# Building a binder around an exposed methionine of NikR

A methionine sits on a strand of the target's β-sheet, between an arginine and a glycine, and the starting minibinder surrounds it with side chains from two helices and a strand. The target is the nickel-binding C-terminal domain of a NikR-type protein from Bacillota. All structures and binding outcomes here are computed, not measured.

Target sequence: MEKEKRKENRIAVIGIVINNREECSKRVNDILSDYGDMIVGRMGVPYKEKGISVISIIVDGSNDEIGALTGKLGNINGVKAKVALTN

Starting binder, 92 residues: SIIFKKAVELQAKIVELTGAEEVDFQLNVKEEKIDKVFELAKELLKEEEPIILKKNDTSISIVFKGEKAIKGLKKIADIMEESRDDLSFYSN

This is the structural model for those sequences.
């Protein structure tokens, strides 16, 4: 059970580009809070000159969980999210 | 494992591309291990002189000046590798 659970989990990096509209940021933060248990680390970089923010999160989860998080983020108008790296 | 180093290398490239003057990072740590990991972070990040280095019950918050951020992120990868079993989601 534990071995099989760990065998399914992997480390991934999700890159998130957010249009600096207040609505987009709030919805991103709500989703990240919902998935907080799988987030190991989060880096935030404002890019005010371009009107965007960049968030990079390091997550530990199954392919299904990582895909669900990435998909939910990418469904937001003004947000792009992609799995940028996985082990 | 090298995955944390690769993750941080990608994050460092984002810092370079954006030219960010400040970079914030949050590391999630098991509550019972937070003091142990925080002491390691203070030791390993001494030379990078983070603007903010503080903890709460479950996380360590770090802010770097842009010129120190790439080296600081590399040190964060070292912290994560040394503290792998203490990070919050592996045991919970």
């Amino acid at each position: 059970m534990e071995k099989e659970k760990r065998k399914e989990n992997r480390i991934a990096v999700i890159g998130i580009v957010i249009n600096n509209r207040e609505e987009c940021s709030k919805r991103v933060n709500d989703i990240l809070s919902d998935y907080g248990d799988m987030i190991v680390g989060r880096m935030g970089v404002p890019y005010k000159e371009k009107g965007i923010s960049v968030i990079s999160i390091i997550v530990d989860g199954s392919n299904d969980e990582i895909g669900a998080l990435t998909g939910k983020l990418g469904n937001i108008n003004g947000v792009k999210a992609k799995v940028a790296l996985t082990n | 494992s090298i995955i944390f180093k690769k993750a941080v290398e990608l994050q460092a490239k984002i810092v370079e591309l954006t030219g960010a003057e400040e970079v914030d990072f949050q590391l999630n740590v098991k509550e019972e291990k937070i003091d142990k990991v925080f002491e390691l972070a203070k030791e390993l990040l001494k030379e990078e002189e983070p603007i903010i280095l503080k903890k709460n019950d479950t996380s360590i918050s770090i802010v770097f000046k842009g010129e120190k951020a790439i080296k600081g992120l590399k040190k964060i990868a070292d912290i994560m590798e040394e503290s792998r079993d203490d990070l919050s989601f592996y045991s919970n």

That methionine is the target's Met43. The binder's first helix lies across the sheet, its first strand pairs with the target's Val40 to Gly44, and its tail reaches the target's Asp60. Each variant is compared with the parent, the best design so far. All edits are in the binder.

## The first helix and the tail

With Lys6Ser and Thr18Ser, the complex is predicted to be far less stable. Ser6 gains a contact with the target's Thr86. Thr18 rested on the target's Val45 and Tyr47; serine keeps Tyr47, adding a backbone hydrogen bond, but loses Val45, and binder Ile14 leaves the target's Val54. Thinner hydrophobic packing is a plausible cause, though the edits are not separated.

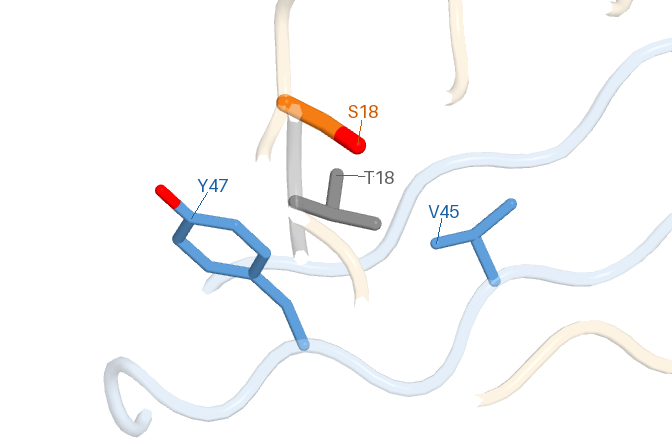
Thr18Ser beside Val45 and Tyr47, with the old side chain gray, the new one orange and target residues blue. Dashes in these pictures mark polar contacts in a single prediction; the discussion ignores those that don't recur across predictions.

Carrying Ile3Val and Phe89Gln, the binder is expected to bind more readily. Val3 keeps the target's Ile11 and gives up Asn87. Phe89 lay against the target's Ile11, Met38, Ile39, Val40 and Asp60, whereas glutamine finds no lasting partner. Binder Asp24 adds a hydrogen bond to the target's Gly44, but the contacts hardly explain the gain. This variant becomes the parent.

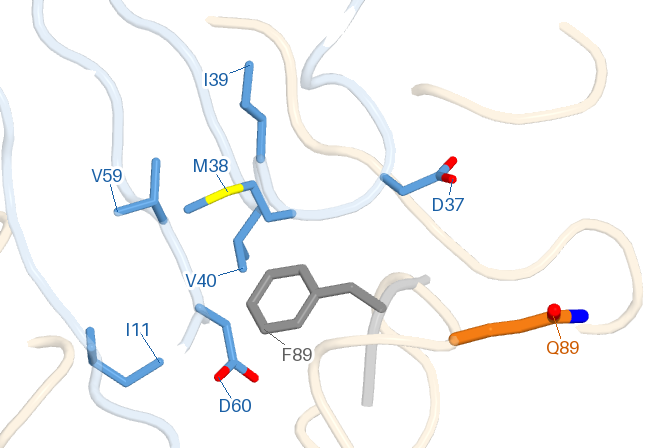
Phe89Gln near the target's Ile11, Met38, Val40 and Asp60.

Leu10Val with Leu17Tyr leaves computed binding about level. Valine reaches the target's Val13 as leucine did, and either residue at 17 only grazes the target's Tyr47. The parent stays.

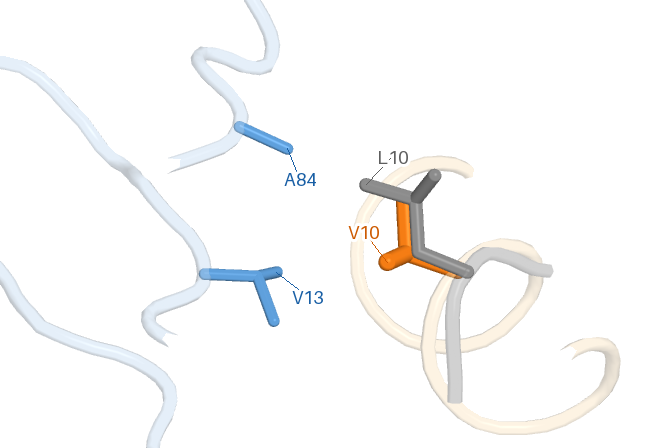
Leu10Val beside the target's Val13 and Ala84.

## The paired strand and neighboring helices

Given Phe25Tyr, the modelled complex is more stable. Both rings lie over the target's Gly41, Arg42 and Met43, where glycine leaves room for a flat side chain. Tyrosine gives up the target's Ile58, which binder Phe4 picks up. The hydroxyl has no evident target partner, so I suspect it helps by shifting the ring. Tyr25 is carried forward.

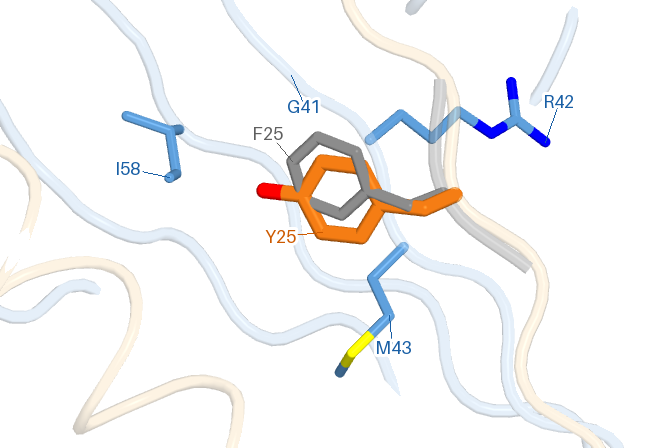
Phe25Tyr with the target's Gly41, Arg42, Met43 and Ile58.

The variant with Val3Ile and Glu22Lys is predicted to bind much as before. Either residue at 3 touches the target's Ile11, and position 22 merely brushes the target's Pro46, which may be why reversing its charge matters little. Neither edit is kept.

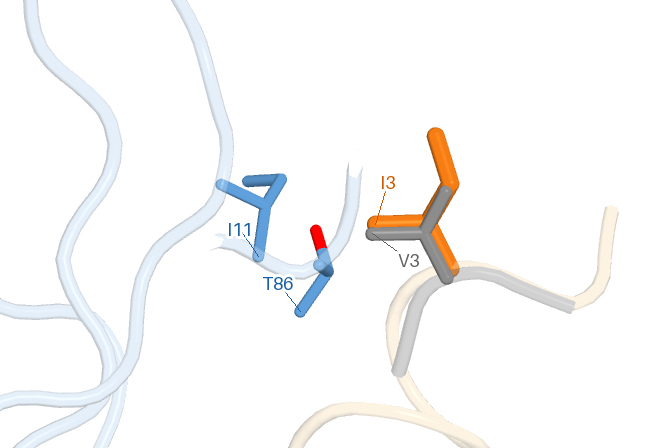
Val3Ile near the target's Ile11 and Thr86.

For Leu10Val with Tyr25Phe, the computed effect on binding is negative. Val10 adds the target's Ala84 and Phe25 regains Ile58, to no avail. Leu10Val was tolerated earlier and tyrosine alone improved on phenylalanine, so the ring is the likelier cause.

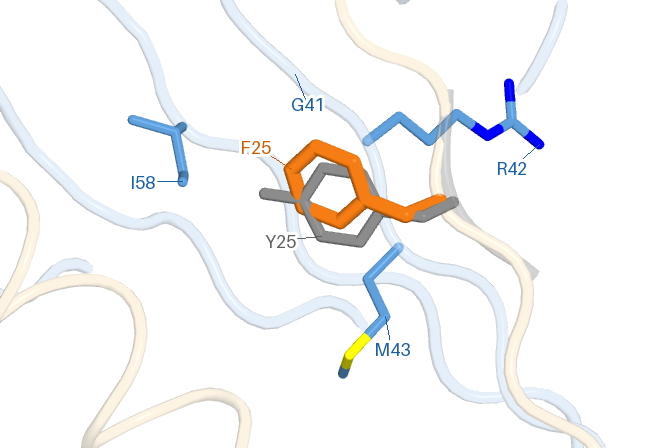
Tyr25Phe over the target's Gly41, Arg42, Met43 and Ile58.

Introduce Glu22Ser, Asp24Gln, Tyr25Asn and Leu27Ile, and predicted stability falls sharply. Positions 22 and 27 stay peripheral, and Gln24 keeps the backbone pairing with the target's Gly44. Asn25, however, touches only Met43, leaving Gly41 and Arg42, and binder Gln11 loses its bond to the backbone of the target's Ser56. Losing the ring probably matters, though it is one edit among four.

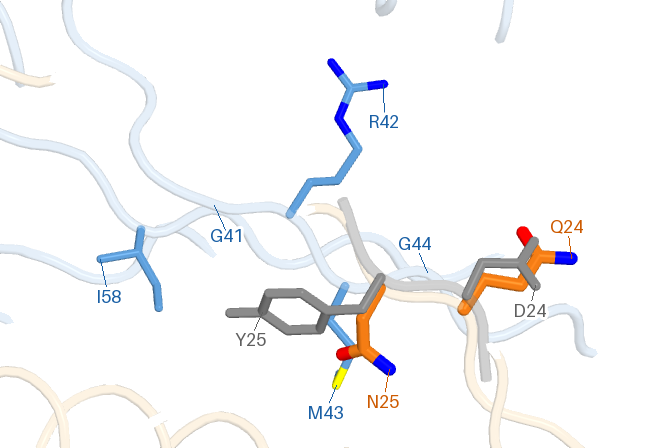
Tyr25Asn and Asp24Gln along the target's Gly41 to Gly44.

With Val3Met and Leu73Trp, the binder is expected to bind far less readily. Met3 extends from the target's Ile11 to Leu85, Thr86 and Asn87. Leu73 helped enclose Met43, but tryptophan holds no stable target contact, and binder Tyr25 comes off Gly41 and Arg42. The indole may be too bulky here and disturb the ring's seat.

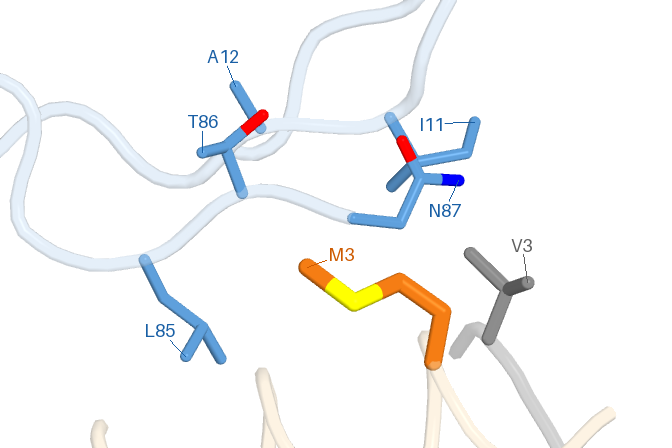
Val3Met near the target's Ile11, Leu85, Thr86 and Asn87.

## The face of the sheet

Gln11Ile is strongly unfavorable for computed binding. Both side chains meet the target's Met43, Ser56 and Ile58, but glutamine also hydrogen-bonds to the side chain and backbone of Ser56. Isoleucine cannot, and a new salt bridge from binder Arg84 to the target's Asp60 does not compensate. I infer that the serine needs a polar partner amid these hydrophobic neighbors.

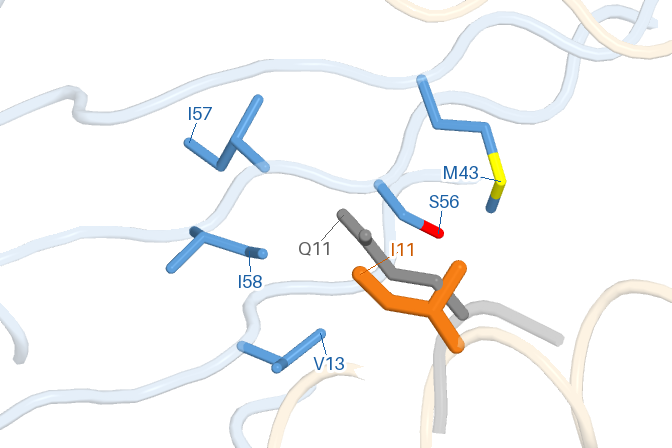
Gln11Ile among the target's Val13, Met43, Ser56 and Ile58.

## The tail and the sheet's edge

When the binder takes Leu10Lys, Gln26Glu, Ser88Asn and Gln89Leu, the complex is predicted to be more stable. Lys10 lies on the target's Val13 and Ala84, presumably using its aliphatic stem. Glu26 keeps the backbone bond to Arg42, and Asn88 only skims Asp37. Leu89 settles on the target's Val40 and Asp60, where glutamine had little purchase, and binder Tyr90 gains Met38 and a backbone bond to Asp60. A better-seated tail is an appealing explanation, but no edit is isolated. All four enter the parent.

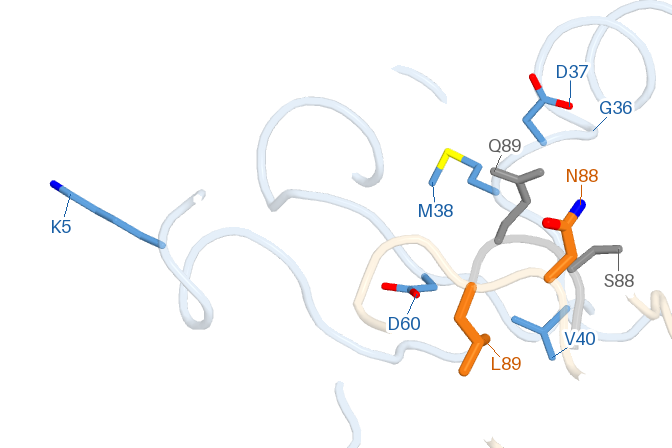
Gln89Leu and Ser88Asn near the target's Asp37, Met38, Val40 and Asp60.

Restoring starting residues through Val3Ile, Tyr25Phe, Glu26Gln and Leu89Phe gives a binder modelled to bind less readily. Positions 25 and 26 keep their partners, Ile3 adds the target's Leu85 and Asn87, and Phe89 reaches Ile11. Meanwhile binder Phe4 loses Ile11 and Ile58, and Lys10 loses Val13. The larger residues may crowd the helix, although Tyr25Phe could account for the decline too.

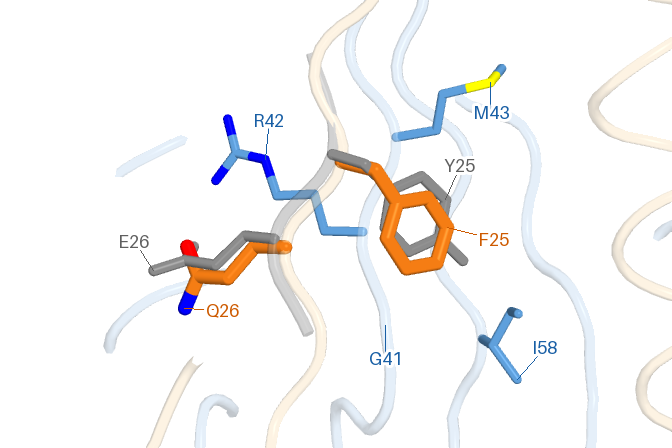
Tyr25Phe and Glu26Gln beside the target's Gly41, Arg42, Met43 and Ile58.

Asn28Gln makes little difference to computed binding. The backbone pairing with the target's Val40 survives, and the longer amide trades a hydrogen bond to Ile39's backbone for packing against Val40, apparently an even exchange. The parent keeps asparagine.

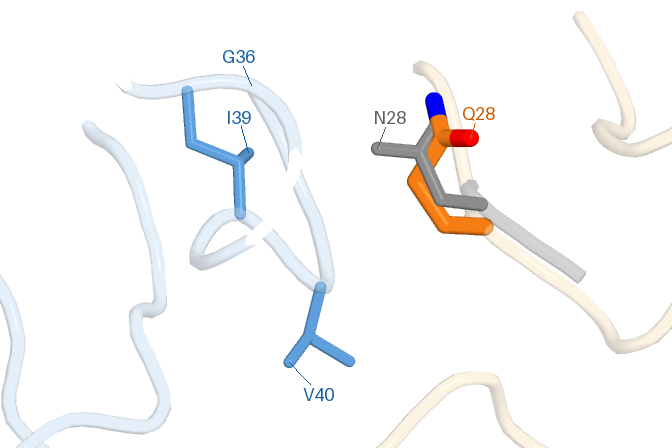
Asn28Gln near the target's Gly36, Ile39 and Val40.

With Glu22Ile and Leu27Ala, the modelled complex is less stable. Both positions only graze the target, before and after, yet binder Ser91 loses a backbone bond to the target's Asp60. The contacts explain little; alanine might weaken the binder's own packing.

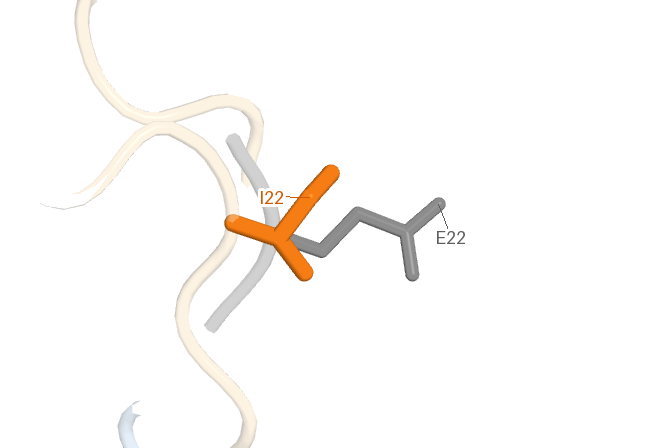
Glu22Ile, with no target residue close enough to be drawn.

Bearing Glu26Gln alone, the binder is expected to bind about as before. Its bond to the target's Arg42 runs through the backbone and persists, while the tail sheds contacts with Asp37 and Asp60. The negative charge seems to contribute little, despite the nearby arginine. Glu26 stays.

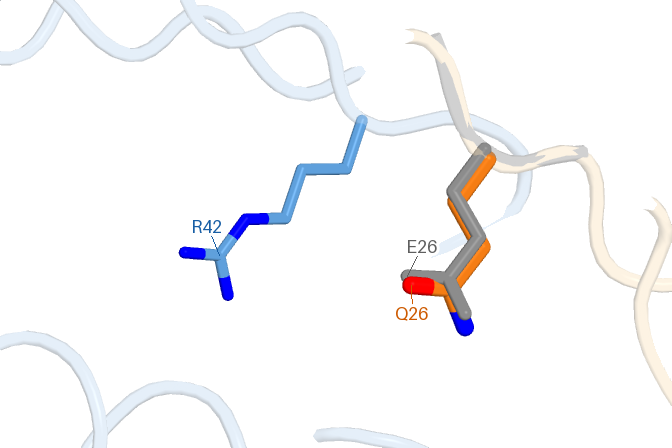
Glu26Gln beside the target's Arg42.

Together, Glu22Asp, Leu27Arg, Asn28Ser and Leu73Phe are computed to be very damaging to binding. In the parent, Glu22 and Leu27 are marginal to the interface, Asn28 bonds to the target's Ile39 and Val40, and Leu73 touches Met43. The variant cannot be placed reliably, so its contacts are unknown. An aromatic at 73 and the loss of Leu27 both echo earlier setbacks, but neither can be singled out.

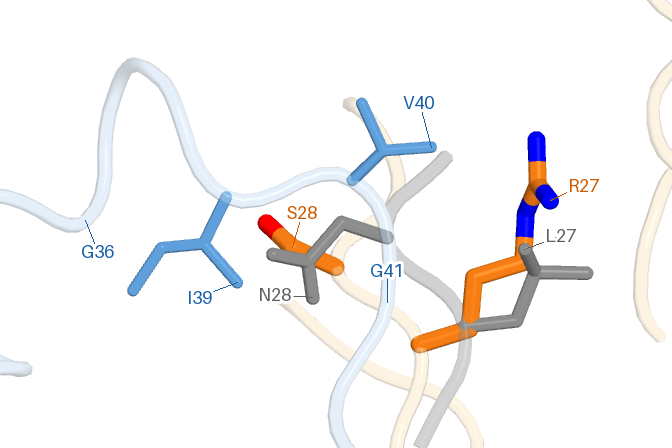
Asn28Ser and Leu27Arg near the target's Gly36, Ile39, Val40 and Gly41.

With Ser91Asn, predicted stability is about unchanged. Serine hydrogen-bonds to the target's Asp60, while asparagine has no persistent contact, suggesting that these bonds at the tail's tip are dispensable. The parent is retained.

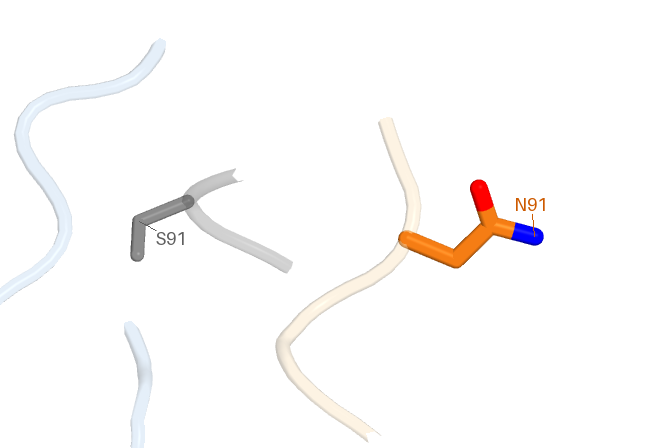
Ser91Asn, with the old binder laid onto the new pose and no target residue close enough to be drawn.

## The whole interface

The best design carries Ile3Val, Leu10Lys, Phe25Tyr, Gln26Glu, Ser88Asn and Phe89Leu. It is predicted to bind far better than the starting binder, with a confidently modelled interface.

Its sequence: SIVFKKAVEKQAKIVELTGAEEVDYELNVKEEKIDKVFELAKELLKEEEPIILKKNDTSISIVFKGEKAIKGLKKIADIMEESRDDLNLYSN

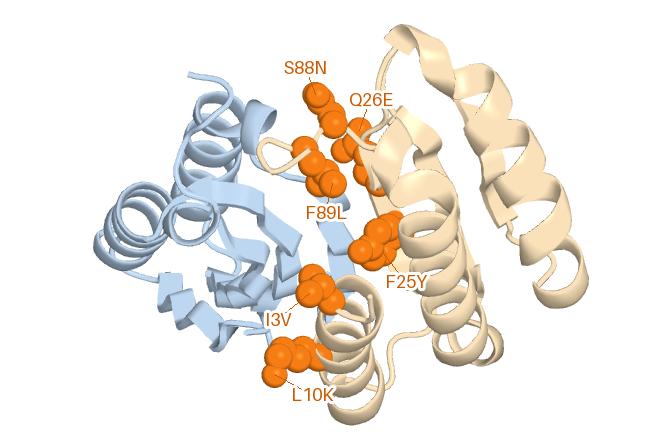
The final complex, target pale blue and binder pale orange, with side chains that differ from the start as orange spheres.

The predictions favor a binder that encloses the target's Met43, here with Ile14, Val15, Val23 and Leu73, and pairs its backbone with Gly44, Arg42 and Val40 through positions 24, 26 and 28. The clearest preferences are glutamine at binder position 11, bonded to the target's Ser56, and tyrosine at 25, lying over Gly41 to Met43. Side chains at 26, 28 and 91 tolerate the conservative swaps tried singly.

On evidence from combined edits only, the predictions also favor threonine at 18 against the target's Val45 and Tyr47, and leucine at 89 against Val40 and Asp60. They argue against replacing the amide at 11 with a hydrophobe and, less certainly, against removing the ring at 25, replacing Leu27 or putting an aromatic at 73.